User: The target is the toxin RelE from Alphaproteobacteria, or possibly one domain of it. Which site is in question, and how do variants of this nanobody compare?

Target: MQIVSKKTLVAFWTRHPQAKGPLTAWYLAVDKVEWKTSADIKNQFGANVDFVSDNRAIFDIAGNKYRVIVHVSYTYKRVLIKFVGTHAEYAR

Starting nanobody: EVQLVESGGGLVQPGRSLTLSCAASGFISSSNTMGWYRQAPGKQRELVAAINDGGTYYADSVKGRFTISRDNAKNSIYLQMNSLRPEDTALYYCAAFSDTTFTSYWGQGTQVTVSS

In silico complex, binder last:
Amino acid sequence: MQIVSKKTLVAFWTRHPQAKGPLTAWYLAVDKVEWKTSADIKNQFGANVDFVSDNRAIFDIAGNKYRVIVHVSYTYKRVLIKFVGTHAEYAR
Amino acid sequence: EVQLVESGGGLVQPGRSLTLSCAASGFISSSNTMGWYRQAPGKQRELVAAINDGGTYYADSVKGRFTISRDNAKNSIYLQMNSLRPEDTALYYCAAFSDTTFTSYWGQGTQVTVSS
């Protein structure tokens, strides 16, 4: 998948250095896969991904410490990073 | 500008061990994340293990069997694979992410085949 808005990850882990490893591992896992449907994402990430409306997915990173929200374009094979934060920042 | 070269793949019997190596040429900061990914035929590429100066990370399917390590002086990472299973059969890729260029780098892959 082509990942858009990668600077959002870098900005977040600049403020939260412990997040760099887990978030980079997530990025690399997504970079080389091609998702045809949400089922492919669920098969890859299991309980660590949830789906919401408007083709968005919510990823749990590093044992529920961090959340990444993306929009997925299956047609264009693109992942747009909408949100990166701690679990507390996401909880609303 | 960064090149990753994997080695150490091969054919092994179930229950045996294998060590993969990945040498990086060019500049990669020790704070950058490097990792091992694998792709079996008909499957998507999946994380196996990753490492940076903050620690190590493993896929659940390999925890307790595989160990990632890094030699910063040689700009290299290693994957010690123990108790190998036929399900571990895949093309294993080394990957790195550069914070400076916002770029991912991938090696060509090394084949691991676990079969009797």

Reply: The site is a mostly helical surface with adjoining loops. All structures and outcomes here are computed predictions, not laboratory measurements. Numbering runs sequentially along each chain, without an antibody scheme. Each variant is built on and compared with the reference, the best design so far. Initially that is the starting nanobody, which has no reliable placement on the target.

User: What does p.Ser31Arg in CDR1 do?

Reply: It ranks about level, so the reference stays. Neither design docks convincingly, leaving no contacts to compare.

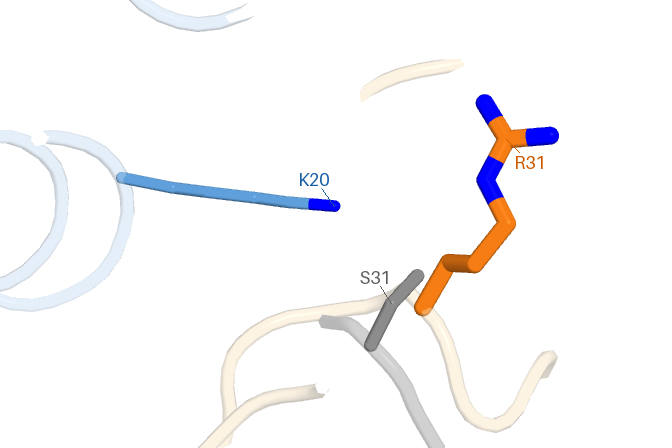
p.Ser31Arg near target Lys20, with the old side chain gray, the new one orange and target residues blue. The close-ups each come from a single predicted structure, whose polar contacts are dashed; the description keeps to bonds found in a majority of the models.

User: And p.Tyr57Arg in CDR2?

Reply: Predicted affinity is lower. An aromatic ring gives way to a flexible, positive side chain, but with both poses uncertain, the cause is unclear.

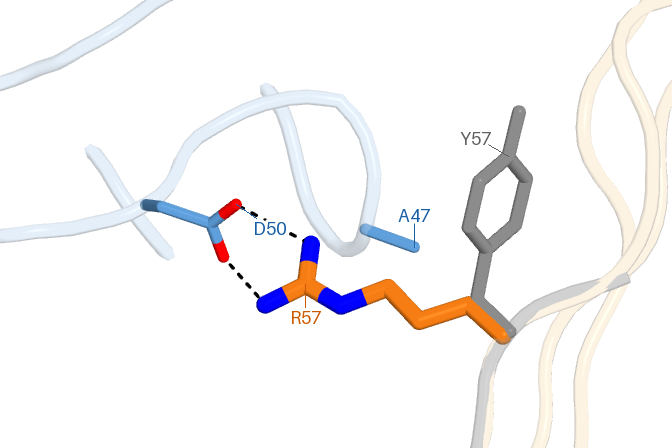
p.Tyr57Arg with target Ala47 and Asp50, the old binder overlaid on the new pose.

User: What about p.Ser31Ile/p.Phe97Arg?

Reply: The pair ranks lower. It makes CDR1 more hydrophobic and puts a charge in CDR3. Placement remains unresolved, and neither replacement can be blamed alone.

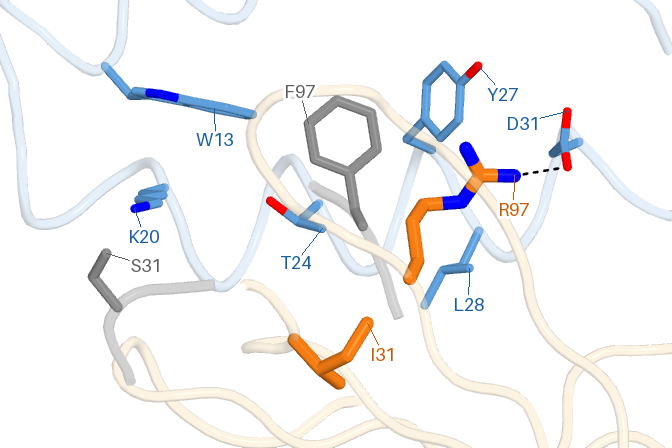
p.Ser31Ile/p.Phe97Arg with target Trp13, Lys20, Thr24, Tyr27, Leu28 and Asp31.

User: How does p.Phe97Val/p.Phe102Tyr fare?

Reply: It is predicted to impair binding. One CDR3 ring becomes a short branched side chain and another gains a hydroxyl. Their effects cannot be separated, and there is no dependable pose to interpret.

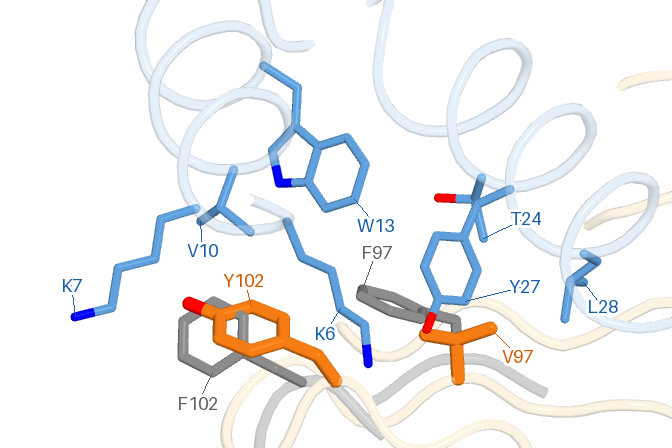
p.Phe97Val/p.Phe102Tyr with target residues including Lys6, Val10, Trp13 and Tyr27.

User: What happens with p.Asn52Thr in CDR2?

Reply: This variant ranks higher and becomes the reference. The nanobody now takes a defined position, with its Thr52 against target Gly21. Glycine leaves the helix surface exposed, so a compact side chain with a methyl group may fit there better than asparagine's amide.

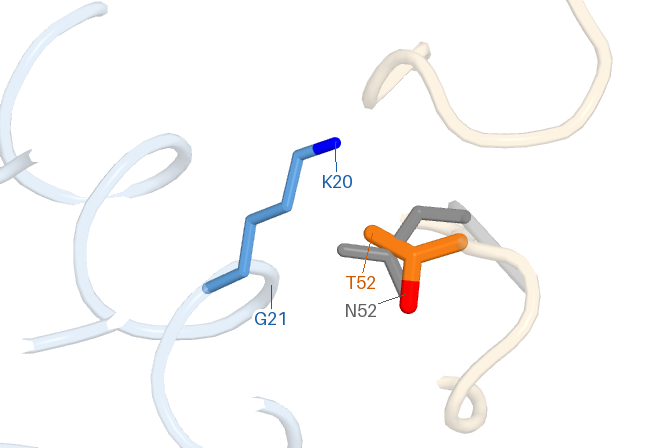
p.Asn52Thr with target Lys20 and Gly21.

User: With Thr52 in place, what does p.Phe97Asp do?

Reply: Predicted affinity is far lower. Binder Phe97 rests against target Trp13, Thr24 and Tyr27, whereas the aspartate variant has no trustworthy pose. Burying a carboxylate in this largely nonpolar patch is probably costly.

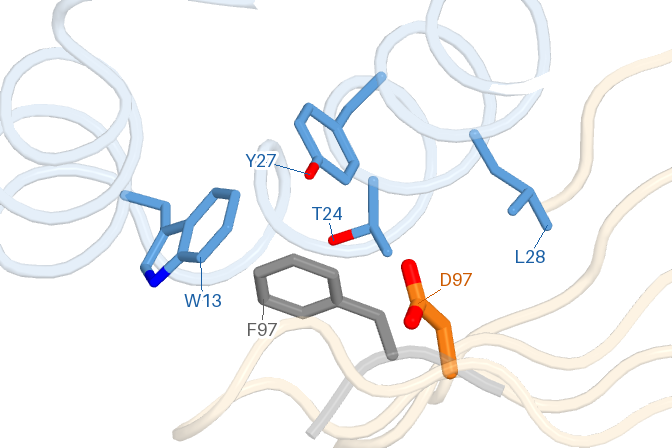
p.Phe97Asp with target Trp13, Thr24, Tyr27 and Leu28.

User: And p.Thr33Arg in CDR1?

Reply: It is predicted to destabilize the complex severely. Binder Thr33 touches and hydrogen-bonds to target Thr24, and with arginine the docking becomes uncertain. A long, charged side chain may be hard to accommodate so close to the helix.

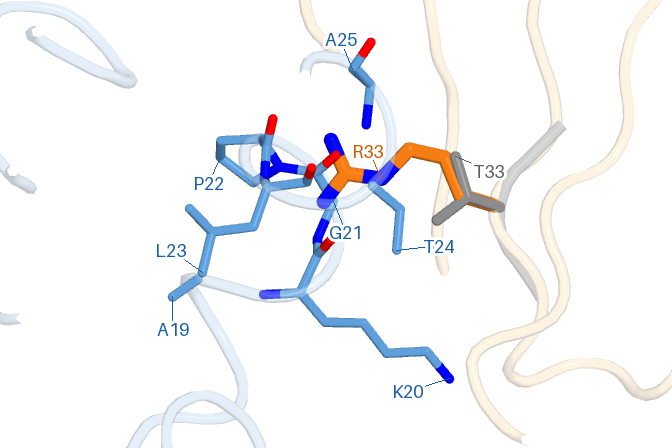
p.Thr33Arg overlaid on the earlier pose, with target Ala19 through Ala25.

User: How about p.Phe97Thr?

Reply: The modelled interaction gets weaker. Threonine meets target Leu28 but gives up the ring's contacts with Trp13, Thr24 and Tyr27. Binder Tyr57, Asp99 and Phe102 gain packing, but Thr33 and Tyr37 lose their hydrogen bonds to the target. Threonine may be too small and polar for this patch.

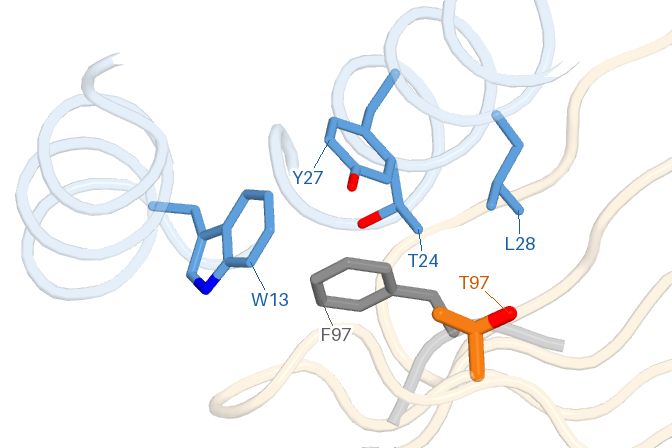
p.Phe97Thr with target Trp13, Thr24, Tyr27 and Leu28.

User: How about p.Phe97Leu?

Reply: The modelled interaction gets stronger, and Leu97 joins the reference. It keeps contact with target Thr24 and Tyr27 while trading Trp13 for Leu28. Binder Phe102 now reaches target Trp13 and Tyr27, and binder Asp99 meets target Lys20. Leucine plausibly preserves the hydrophobic cover while letting the rest of CDR3 settle closer.

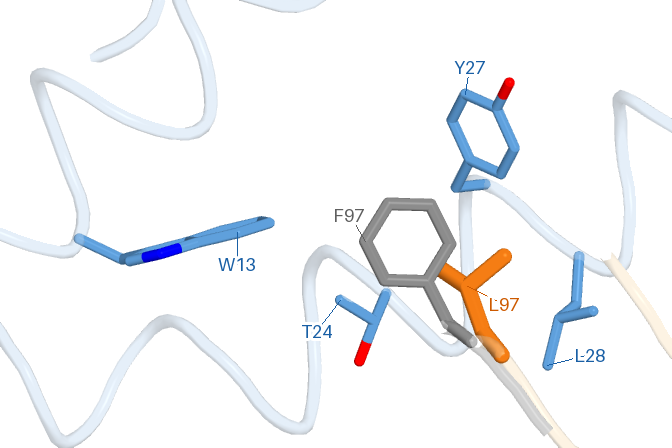
p.Phe97Leu with target Trp13, Thr24, Tyr27 and Leu28.

User: What comes of p.Tyr57Phe/p.Phe102Ile?

Reply: It ranks lower. Binder Phe57 keeps target Pro22 and adds Gly21. Ile102 retains target Lys6, Val10, Trp13 and Tyr27, adding a backbone hydrogen bond to Lys6. In the framework, Trp106 gains a hydrogen bond to target Asp31, while Arg45 loses its backbone bond to target Gln44. These contacts do not readily explain the decline or assign it to either replacement.

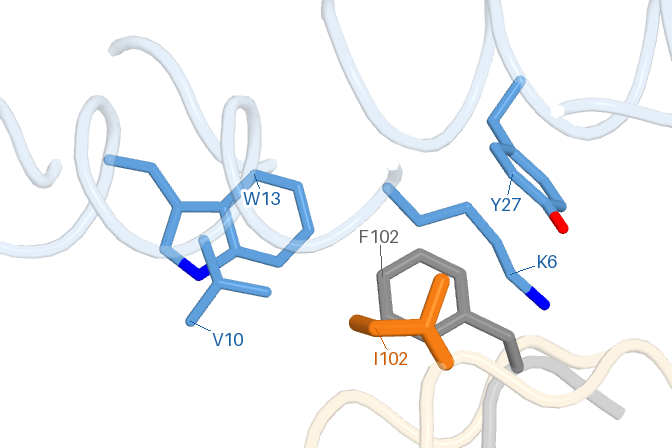
p.Phe102Ile with target Lys6, Val10, Trp13 and Tyr27.

User: And p.Tyr57Trp?

Reply: Tryptophan is predicted to impair binding. Binder Tyr57 leans on target Pro22, but the larger ring finds no lasting partner. Binder Tyr37, Arg45 and Ala95 also lose contacts, suggesting that the bulk shifts the nanobody.

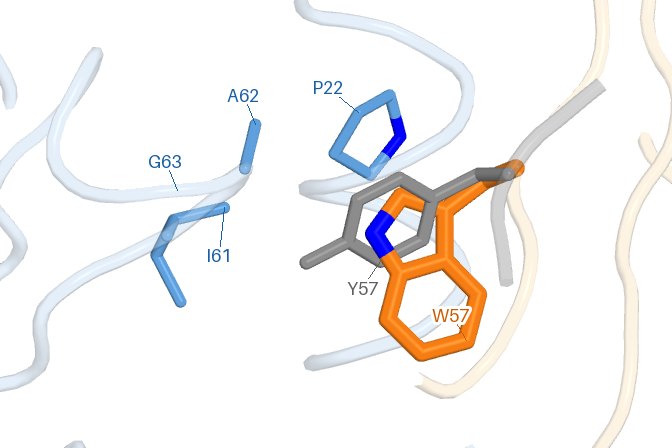
p.Tyr57Trp with target Pro22, Ile61, Ala62 and Gly63.

User: What does p.Thr33Tyr do?

Reply: Predicted affinity is lower. The ring spreads over target Gly21, Thr24 and Leu28, and binder Asp53 gains a salt bridge to target Lys20. However, threonine's hydrogen bond disappears, as do those from binder Tyr37 to the target Ala25 backbone and binder Arg45 to target Gln44. The local gains seem to come at the framework's expense.

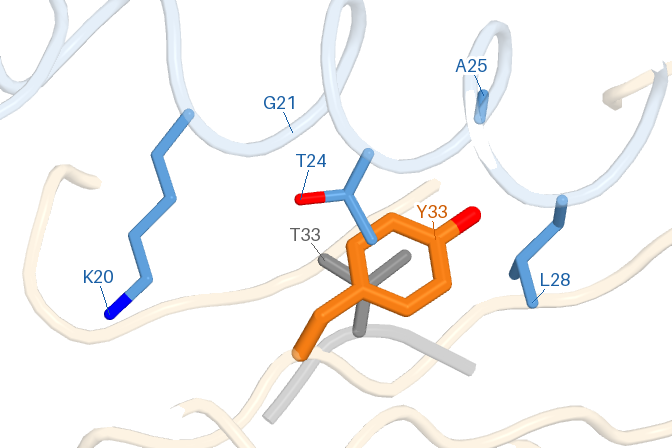
p.Thr33Tyr with target Lys20, Gly21, Thr24, Ala25 and Leu28.

User: How does p.Tyr57Asn/p.Ser98Asp compare?

Reply: The pair is predicted to improve binding, and both replacements enter the reference. Where tyrosine lies against target Pro22, Asn57 only grazes Pro22 and Ala25. Binder position 98 has no persistent target contact before or after. Reduced bulk or an altered CDR3 shape might help, but the contacts do not explain the gain, and neither replacement is isolated.

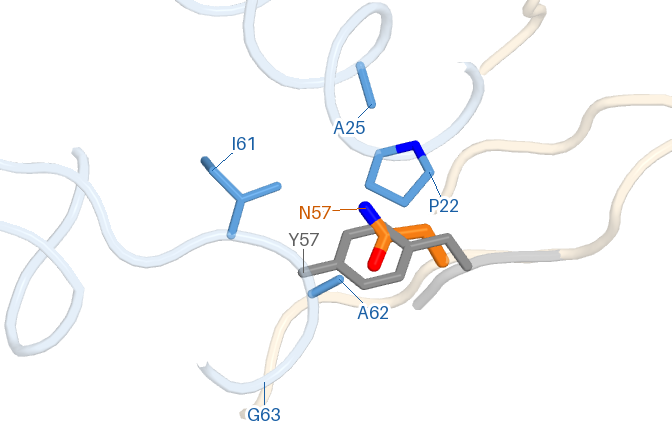
p.Tyr57Asn with target Pro22, Ala25, Ile61, Ala62 and Gly63.

User: What about p.Thr33Pro?

Reply: It ranks far lower. Proline touches target Lys20 and Thr24 but loses the hydrogen bond to Thr24, and binder Ala95 parts from target Leu28. Proline's rigid ring and missing backbone NH may also distort CDR1.

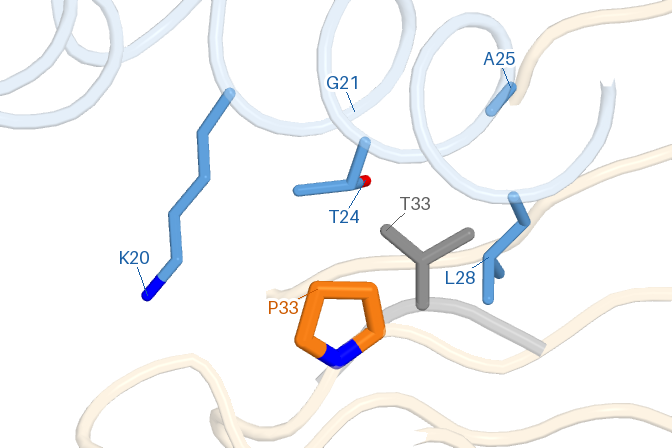
p.Thr33Pro with target Lys20, Gly21, Thr24, Ala25 and Leu28.

User: And p.Ala50Phe in CDR2?

Reply: This is predicted to destabilize the complex. Alanine just brushes target Ala25, whereas phenylalanine covers Gly21, Pro22 and Ala25. Binder Arg45 moves off target Lys32, losing packing but also a close approach of like charges. The ring may act as a wedge, though the contacts leave that uncertain.

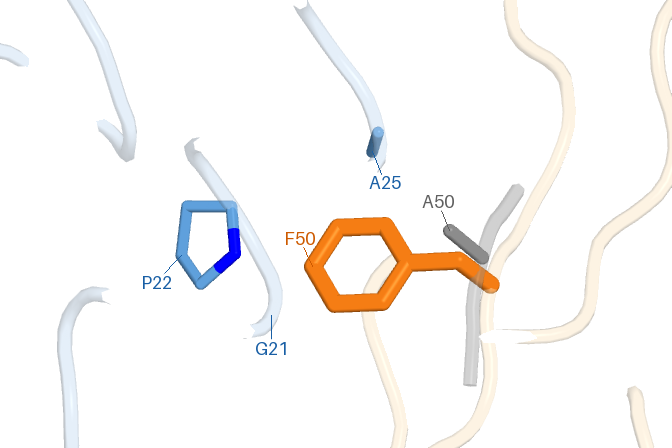
p.Ala50Phe with target Gly21, Pro22 and Ala25.

User: What happens with p.Thr33Leu?

Reply: Predicted affinity is essentially unchanged, so the reference keeps Thr33. Leucine exchanges the hydrogen bond for packing against target Gly21, Thr24 and Ala25, while binder Ala95 loses target Leu28. The gains and losses may roughly cancel.

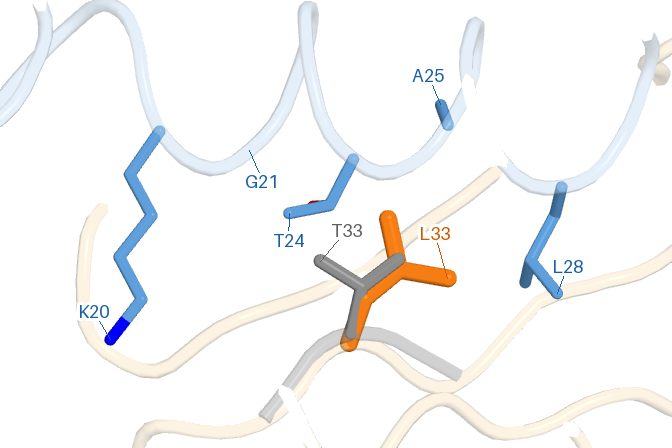
p.Thr33Leu with target Lys20, Gly21, Thr24, Ala25 and Leu28.

User: Which design is best overall?

Reply: The one carrying p.Asn52Thr/p.Tyr57Asn/p.Phe97Leu/p.Ser98Asp. It ranks far higher than the start, and its interface is predicted with moderate confidence.

Final nanobody: EVQLVESGGGLVQPGRSLTLSCAASGFISSSNTMGWYRQAPGKQRELVAAITDGGTNYADSVKGRFTISRDNAKNSIYLQMNSLRPEDTALYYCAALDDTTFTSYWGQGTQVTVSS

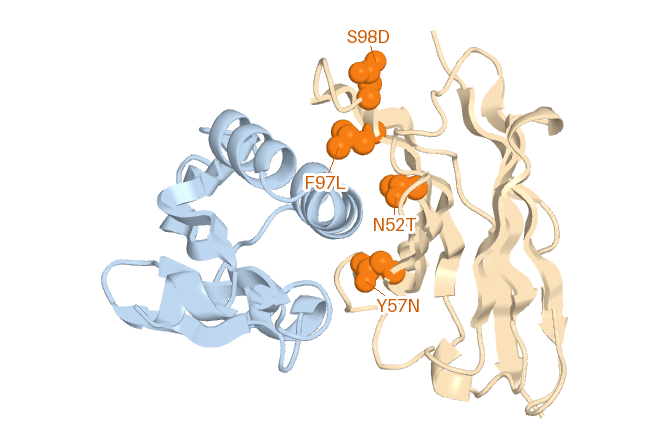
The whole complex, with the target pale blue, the binder pale orange and side chains differing from the start as orange spheres.

User: What does this target want from a binder?

Reply: The predictions favor hydrophobic CDR3 side chains on the target's helices: leucine at 97 against Thr24, Tyr27 and Leu28, and phenylalanine at 102 against Lys6, Val10, Trp13 and Tyr27. Near target Gly21 through Ala25 they favor modest size, with threonine at binder position 52, alanine at 50, and threonine or leucine at 33. Binder Asn57 and Asp98 are supported only as a pair.

Polar contacts surround this core, with binder Ser31 and Asp99 engaging target Lys20, and binder Ser104 bonding to target Asp31. The nanobody framework contributes through Tyr37, Gln44, Arg45, Leu47 and Trp106.

In the binder, the predictions disfavor aspartate or threonine at 97, arginine, proline or tyrosine at 33, phenylalanine at 50, and arginine or tryptophan at 57. Extra local packing often accompanies a lower rank when contacts elsewhere are lost, so each replacement is best judged across the whole interface.